The target was sorting nexin-3 from Nosema. Its binding site was a patch of strands, bordered by loops and a stretch of helix.

Target sequence: MNILLETSISKTFCKNNKYTLYEIVCITNLPTKKNCFFKVHKRYSDFYVLHGKIKMHLKNLPPFPKKKYFKMDYSTITERMIMFDGYLRYLCHMVISNNITDECKALITSFLNIDSISLDK

Starting minibinder, 65 residues: MKFVKLDEDEVEFFQEAIEELIPELAESGDDDSYERQTLKRRIDKLRILLRQNEEEKERERRRRQ

Here is the predicted structure of the unmutated complex.
Amino acid sequence: MNILLETSISKTFCKNNKYTLYEIVCITNLPTKKNCFFKVHKRYSDFYVLHGKIKMHLKNLPPFPKKKYFKMDYSTITERMIMFDGYLRYLCHMVISNNITDECKALITSFLNIDSISLDK
Amino acid sequence: MKFVKLDEDEVEFFQEAIEELIPELAESGDDDSYERQTLKRRIDKLRILLRQNEEEKERERRRRQ
């Protein structure tokens, strides 16, 4: 049985006219609090915190979008959506390949609401 | 190694999810669009998940003989 862990982002929401939520669709055969097909909603700052922790464990990470303090236009949201999609896809690949530390794996699975103890072999 | 097993209701749910996505994929206008590529990936992964579940059920049935 091969581990299946796949994420994709194709939709965003504006919450309370304040910030963008990115909808992460997750498909996995790992134990979760929900079923094997579920959605997680995250904002830029959630990704920023994850990135700050992950970069201490992984080198050669995909590009991460820069912080903006001013207006958020539609092109910036779309660019970030595509960048976050590629970023998470890389991280999922590293989890599947088991080419990362257990701490790094736990950071990624916790971000996606996946029970990290189910990854033992 | 532990994986999630799907009951009959969950299998039906995912089969229906695939059936909802196929028309969206067919009606997306650009074959190379980000949205079309994303939908195709989701359909492919859901099909893999369902196949793995069926294969595991078959292995368990054989072990109980």

The binder met this site mainly through its second helix, helped by its first helix and N-terminal loop. Each mutant of the binder was made from, and compared with, the best design so far, called the working design. All structures and effects described here were computed, and none was measured in an experiment.

The first mutant combined Phe13→Gln, Phe14→Trp, Thr38→Ser and Leu46→Trp. Phe14, in the first helix, had rested on the target's Asn35, Cys36 and Phe37, a patch that Phe13 only grazed. In the second helix, Thr38 had touched target Ser10, and Leu46 target Ile27 and Phe37. For this variant, predicted affinity declined sharply, and no reliable binding pose emerged. Two tryptophans may have crowded the interface, although neither was tried alone.

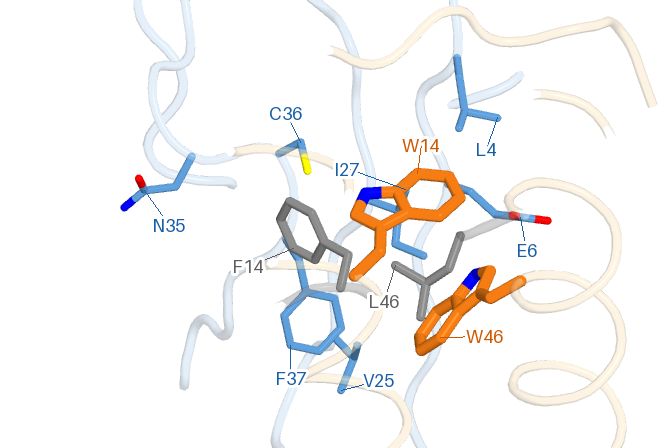
Phe14→Trp and Leu46→Trp near target Ile27, Cys36 and Phe37, with old side chains in gray, new ones in orange and target residues in blue. Throughout, dashed lines are the polar contacts of just the one model drawn; the text follows the consensus of the predictions, so the two can differ.

Leu6→Met was paired with Tyr34→Phe. Leu6, in the loop, had lain against target Cys36. Tyr34, in the second helix, had nestled against the target's Met81, Ile82 and Asp85, hydrogen-bonding to that aspartate and to the backbone of target Ile9. There was reason to expect weaker binding, and the binder's placement became uncertain. Phenylalanine lacks the hydroxyl for those bonds, but the loop mutation could also have contributed.

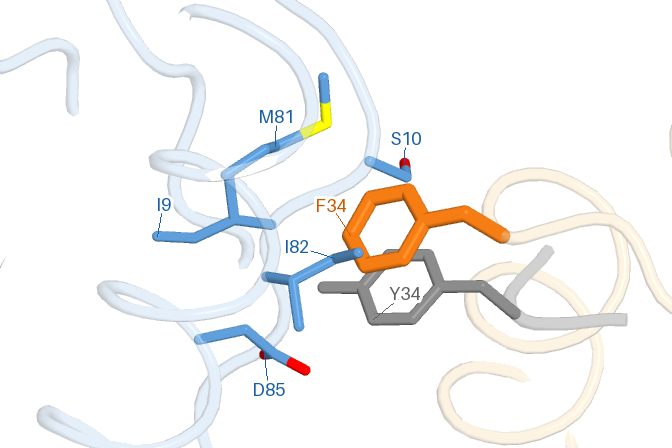
Tyr34→Phe beside target Ile9, Met81, Ile82 and Asp85.

Arg42→Ala shortened a second-helix residue that had hydrogen-bonded to target Ser8 and Ser10 while lying across target Val25 and Ile27. When it was introduced, predicted binding was greatly weakened, with no dependable pose. Arginine offers a polar tip for the serines and a hydrocarbon stem for the nonpolar pair, and alanine probably served neither.

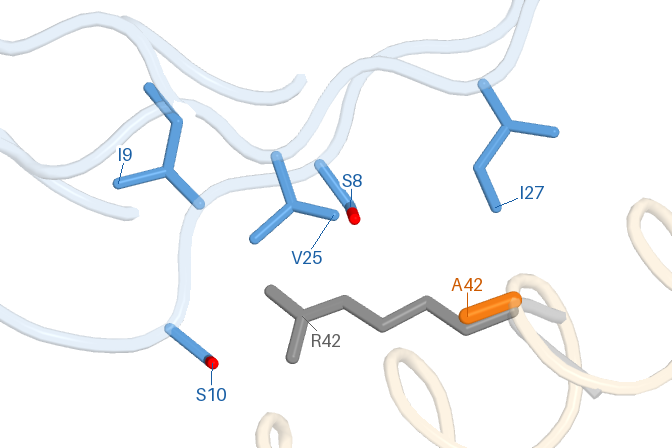
Arg42→Ala, laid onto the earlier pose, with target Ser8, Ser10, Val25 and Ile27.

Phe3→His, Phe14→Tyr, Arg42→Lys and Gln52→Asn came together. Besides the contacts described for positions 14 and 42, these involved the target's N-terminus and Asn29, which both Phe3 and Gln52 had touched, the latter with hydrogen bonds. Computed affinity fell steeply, and the complex could not be modelled reliably. Even conservative replacements alter reach and bonding geometry, though no single mutation could be blamed.

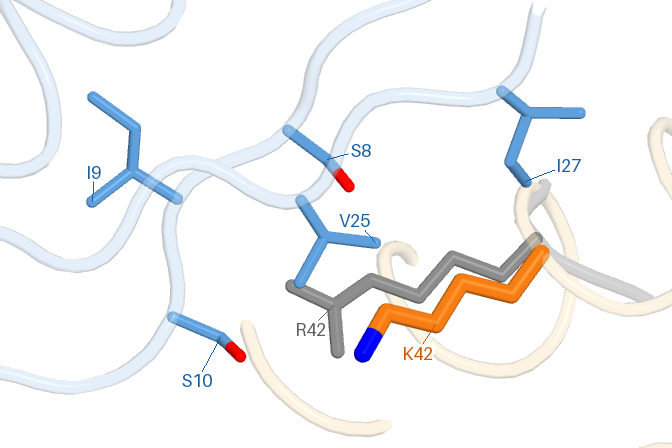
Arg42→Lys, superimposed on the earlier pose, near target Ser8, Ser10 and Ile27.

Tyr34→Met and Leu49→Ile altered the tyrosine facing the target's helix and a second-helix leucine that had contacted target Leu4 and Cys36. The pair was expected to make binding much weaker, and it gave no trustworthy pose. Isoleucine branches close to the backbone and may have fitted poorly, but its effect was not separated from the loss of the tyrosine.

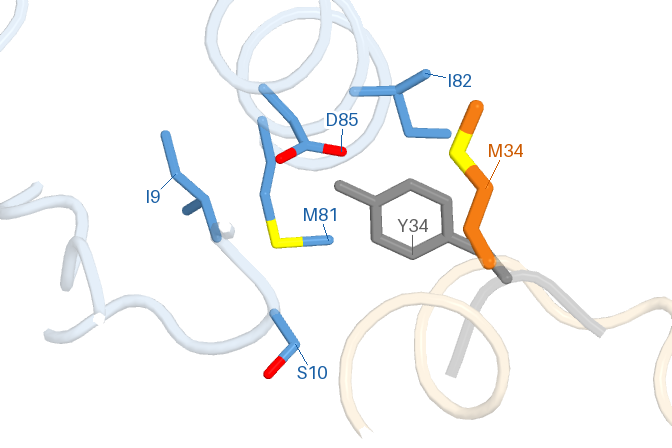
Tyr34→Met, laid onto the earlier pose, beside target Ile9, Ile82 and Asp85.

The next mutant carried Lys2→Arg, Ala17→Asp, Arg41→Ala and Glu56→Ala. Lys2 had been peripheral, Ala17 had touched target Phe37, Arg41 had formed salt bridges with target Glu6 and Asp85, and Glu56 had met target Met1. Predicted binding was greatly weakened, and the pose was unresolved. Removing salt bridges and placing a negative charge against an aromatic ring were both plausible causes.

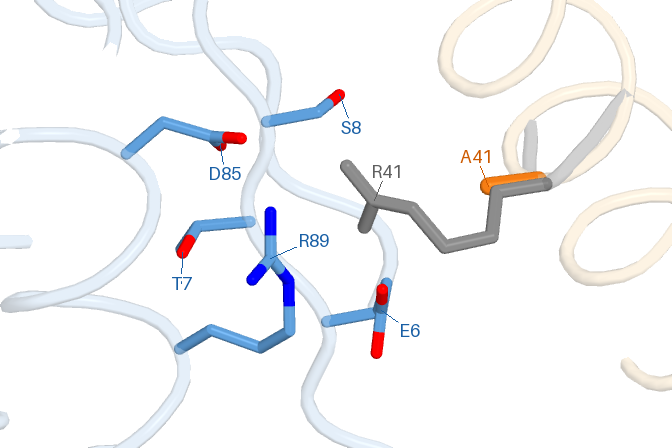
Arg41→Ala, laid onto the earlier pose, with target Glu6, Asp85 and Arg89.

Tyr34→His changed the tyrosine bonded to target Ile9 and Asp85, while Lys45→Ala trimmed a second-helix residue lying against target Glu6 and Ile27. Predicted affinity improved, and this mutant became the working design. His34 kept the backbone hydrogen bond and touched target Ile82 and Asp85, though it no longer bonded to the aspartate. Ala45 retained both of the lysine's neighbors, suggesting that a long, charged chain was unnecessary. Either mutation could have supplied the gain.

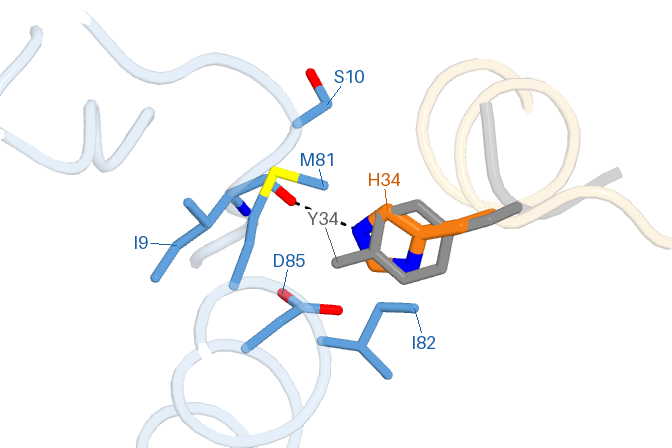
Tyr34→His beside target Ile9, Ile82 and Asp85.

His34→Asp replaced only that histidine, the partner of the target's Ile9 backbone. There was reason to expect weaker binding. Aspartate lost the bond to target Ile9 and only brushed target Ile82, while binder Thr38 left target Ser10. The side chain was probably too short, and target Asp85 may have repelled its charge.

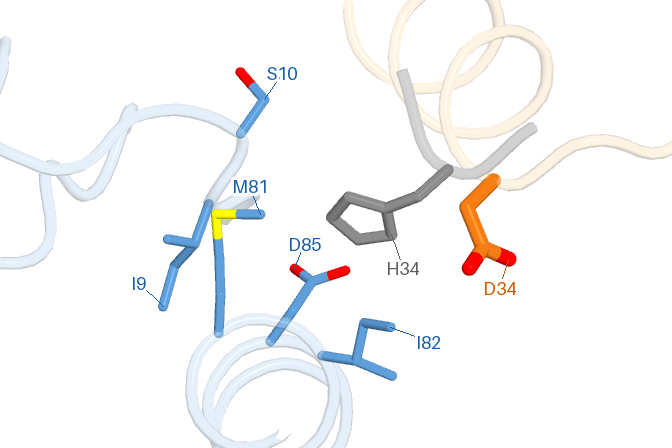
His34→Asp beside target Ile9, Ser10, Ile82 and Asp85.

Phe14→Tyr, Arg42→Leu, Leu46→Ile and Gln52→Glu changed residues that had contacted, respectively, the target's Phe37, serine pair, Ile27 and Asn29. When they were introduced, modelled binding was greatly weakened, and no convincing pose remained. Leucine's inability to hydrogen-bond to the serines was one possible cause among several.

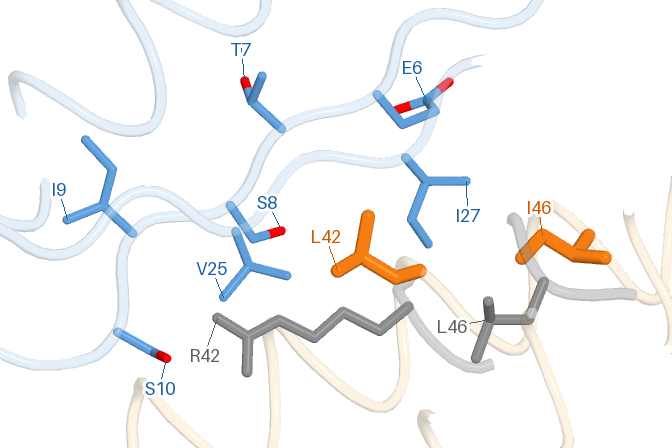
Arg42→Leu and Leu46→Ile near target Ser8, Ser10, Val25 and Ile27.

Glu10→Gln and Phe13→Glu lay in the first helix, where Glu10 had no consistent target partner and Phe13 skimmed target Phe37. Predicted affinity held steady, and the pair was not kept. Both new residues made only glancing contact around target Asn35, as would suit tolerant positions at the rim.

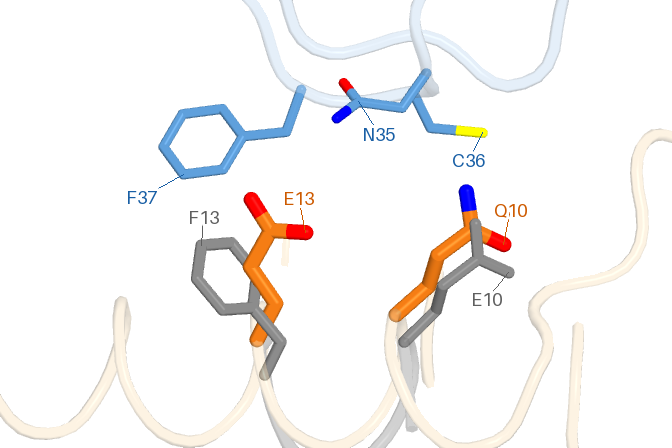
Phe13→Glu and Glu10→Gln near target Asn35, Cys36 and Phe37.

Phe13→Glu returned alongside Lys2→Asn, Phe3→Leu and Thr38→Ala. Lys2 had grazed target Pro31 and Ser118, Phe3 had covered the target's first three residues and Asn29, and Thr38 had touched target Ser10. The combination was expected to strengthen binding and became the working design. Leu3 kept most of its predecessor's partners, Ala38 only brushed the target's serines, and binder Met1 and Leu6 gained contact with target Ile117 and Cys36, respectively. The loop may have settled better, but no mutation could be credited individually.

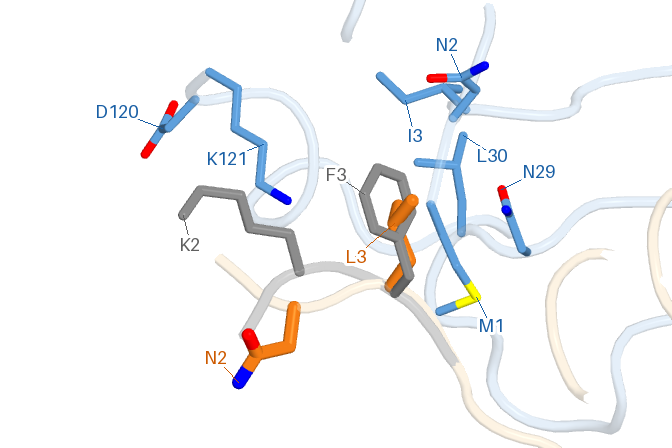
Phe3→Leu and Lys2→Asn near target Met1, Asn2, Ile3 and Asn29.

Arg42→Gln and Ala45→Thr changed the serine-binding arginine and the alanine beside target Glu6 and Ile27. Predicted binding was left essentially unchanged, and neither was carried forward. Thr45 kept the alanine's partners, while Gln42 still bonded to target Ser8 and covered target Val25 and Ile27. Reach and a suitable polar tip thus seemed more important than charge at position 42.

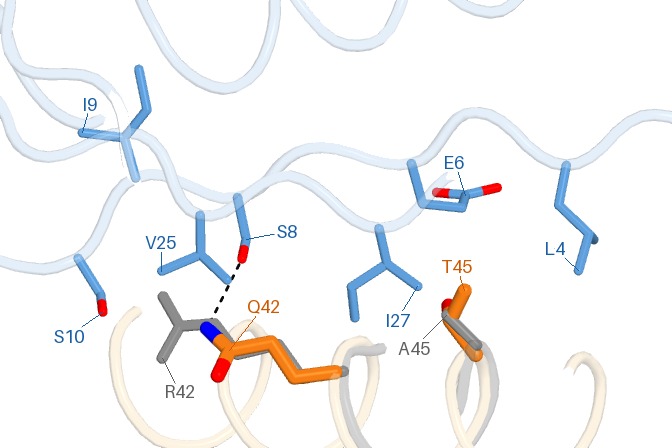
Arg42→Gln and Ala45→Thr near target Glu6, Ser8, Val25 and Ile27.

His34→Val and Leu46→Phe replaced the histidine bonded to target Ile9 and the leucine on target Ile27 and Phe37. Computed affinity declined. Val34 touched only target Ile82, and although Phe46 kept the leucine's partners, binder Ala17 lost target Phe37. Valine's short reach or phenylalanine's bulk could have been responsible.

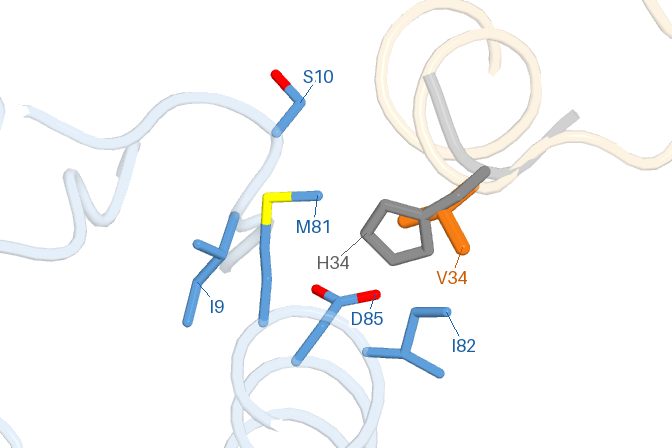
His34→Val beside target Ile9, Ile82 and Asp85.

Ala45→Glu, next to target Glu6 and Ile27, was combined with Arg59→Val, at a position that scarcely reached target Met1. There was reason to expect much weaker binding, and the binder could not be placed reliably. Repulsion between the new glutamate and target Glu6 was a likely cause, though that mutation was not tried alone.

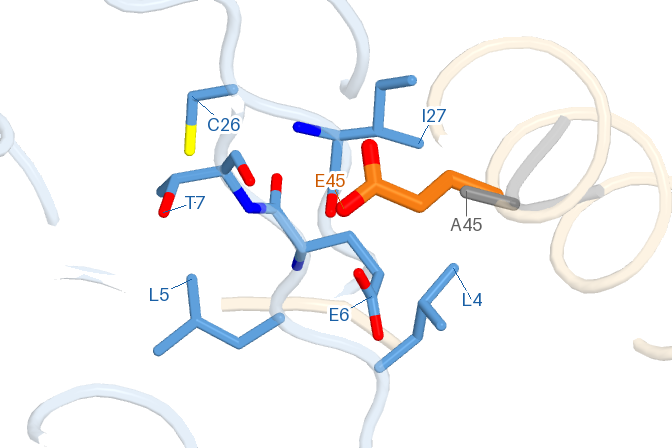
Ala45→Glu, laid onto the earlier pose, near target Leu4, Glu6 and Ile27.

His34→Met and Gln52→Tyr replaced residues that had hydrogen-bonded to target Ile9 and to target Asn2 and Asn29, respectively. Modelled binding was essentially unchanged, so the working design stood. Those bonds disappeared, but Met34 lay against target Ile9, Met81, Ile82 and Asp85, and Tyr52 against target Met1 and Asn2. Broader packing may have compensated.

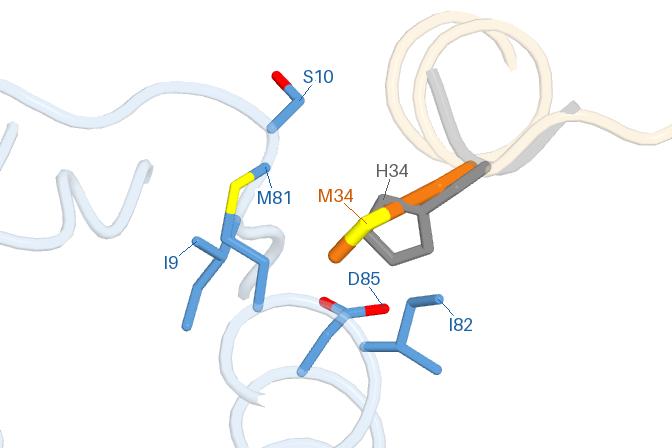
His34→Met beside target Ile9, Met81, Ile82 and Asp85.

His34→Lys, Ala38→Tyr, Arg42→His and Ile48→Phe all lay in the second helix. His34 and Arg42 had bonded to target residues 8 to 10, while Ala38 grazed the target's serines and Ile48 its Leu4. Predicted affinity dropped sharply, with no settled pose. Added bulk and disrupted hydrogen bonds could both have contributed.

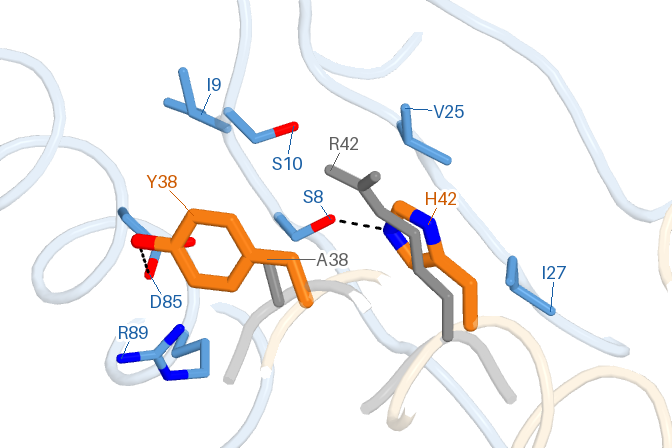
Arg42→His and Ala38→Tyr near target Ser8, Ser10, Ile27 and Asp85.

Asn2→Leu, Ala38→Lys, Ala45→Asp and Leu46→Gln changed two residues at the edge of the interface and two that had covered target Ile27. They were expected to make binding far weaker, and the pose was again uncertain. Aspartate may have repelled target Glu6, and polar glutamine probably suited target Ile27 and Phe37 poorly, but neither effect was isolated.

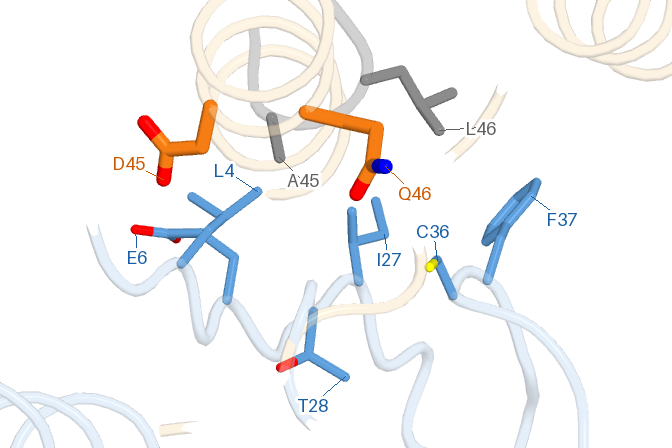
Ala45→Asp and Leu46→Gln, laid onto the earlier pose, near target Glu6, Ile27 and Phe37.

Phe14→Leu removed a first-helix ring that had rested on target Cys36 and Phe37. When it was introduced, predicted binding improved, and the mutant became the working design. Leu14 only brushed target Phe37 and nothing was gained elsewhere, so the contacts did not explain the improvement.

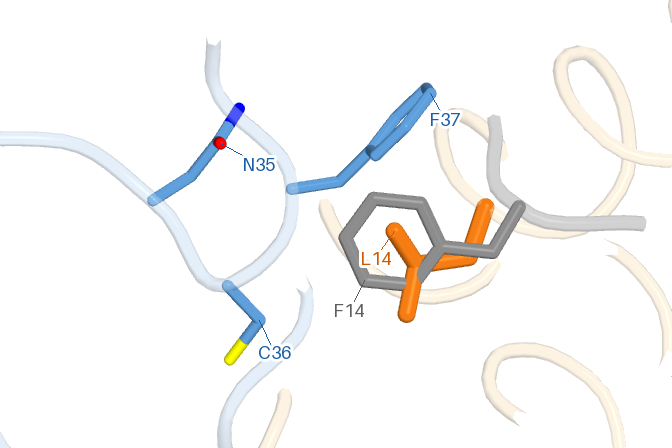
Phe14→Leu near target Asn35, Cys36 and Phe37.

Leu21→Val altered a first-helix residue that had not reliably touched the target. Predicted affinity declined. Valine likewise found no lasting target partner, while binder Arg42 added packing against target Ser8 and binder Glu56 lost target Met1. The effect was presumably indirect, perhaps reflecting valine's lower helix propensity.

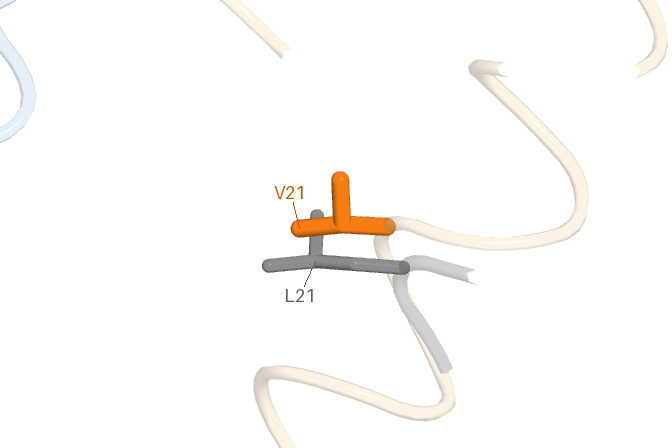
Leu21→Val, with no target residue close enough to be drawn.

The best design overall was therefore the one carrying Lys2→Asn, Phe3→Leu, Phe13→Glu, Phe14→Leu, Tyr34→His, Thr38→Ala and Lys45→Ala. It had a confidently modelled interface and was predicted to bind far better than the start.

Final sequence: MNLVKLDEDEVEELQEAIEELIPELAESGDDDSHERQALKRRIDALRILLRQNEEEKERERRRRQ

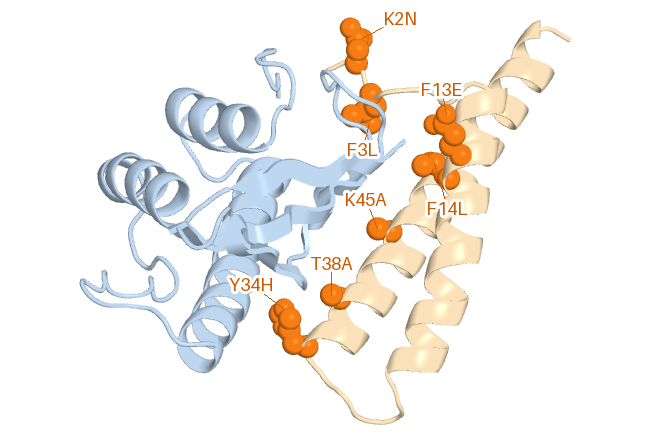
The final complex, with the target in pale blue, the binder in pale orange and side chains that differ from the start as orange spheres.

The predictions favored an interface carried by the binder's second helix. Position 42 needed a long side chain with a polar tip, arginine or apparently glutamine, to reach target Ser8 while covering target Val25 and Ile27. Position 34 suited histidine, or possibly methionine, spanning target Ile9 and Ile82. Binder Arg41 paired with target Asp85, position 45 suited a small neutral residue, and leucines at 46 and 49 covered the nonpolar surface around target Ile27. Outside that helix, binder Val4, never mutated, made a backbone hydrogen bond to target Asn29, and leucine was preferred to phenylalanine at 14 and to valine at 21. The clearest choices to avoid were alanine at 42 and aspartate at 34. On the less certain evidence of combined mutations, the predictions also disfavored acidic residues at 45, polar or bulky ones at 46, and larger aromatics at 14.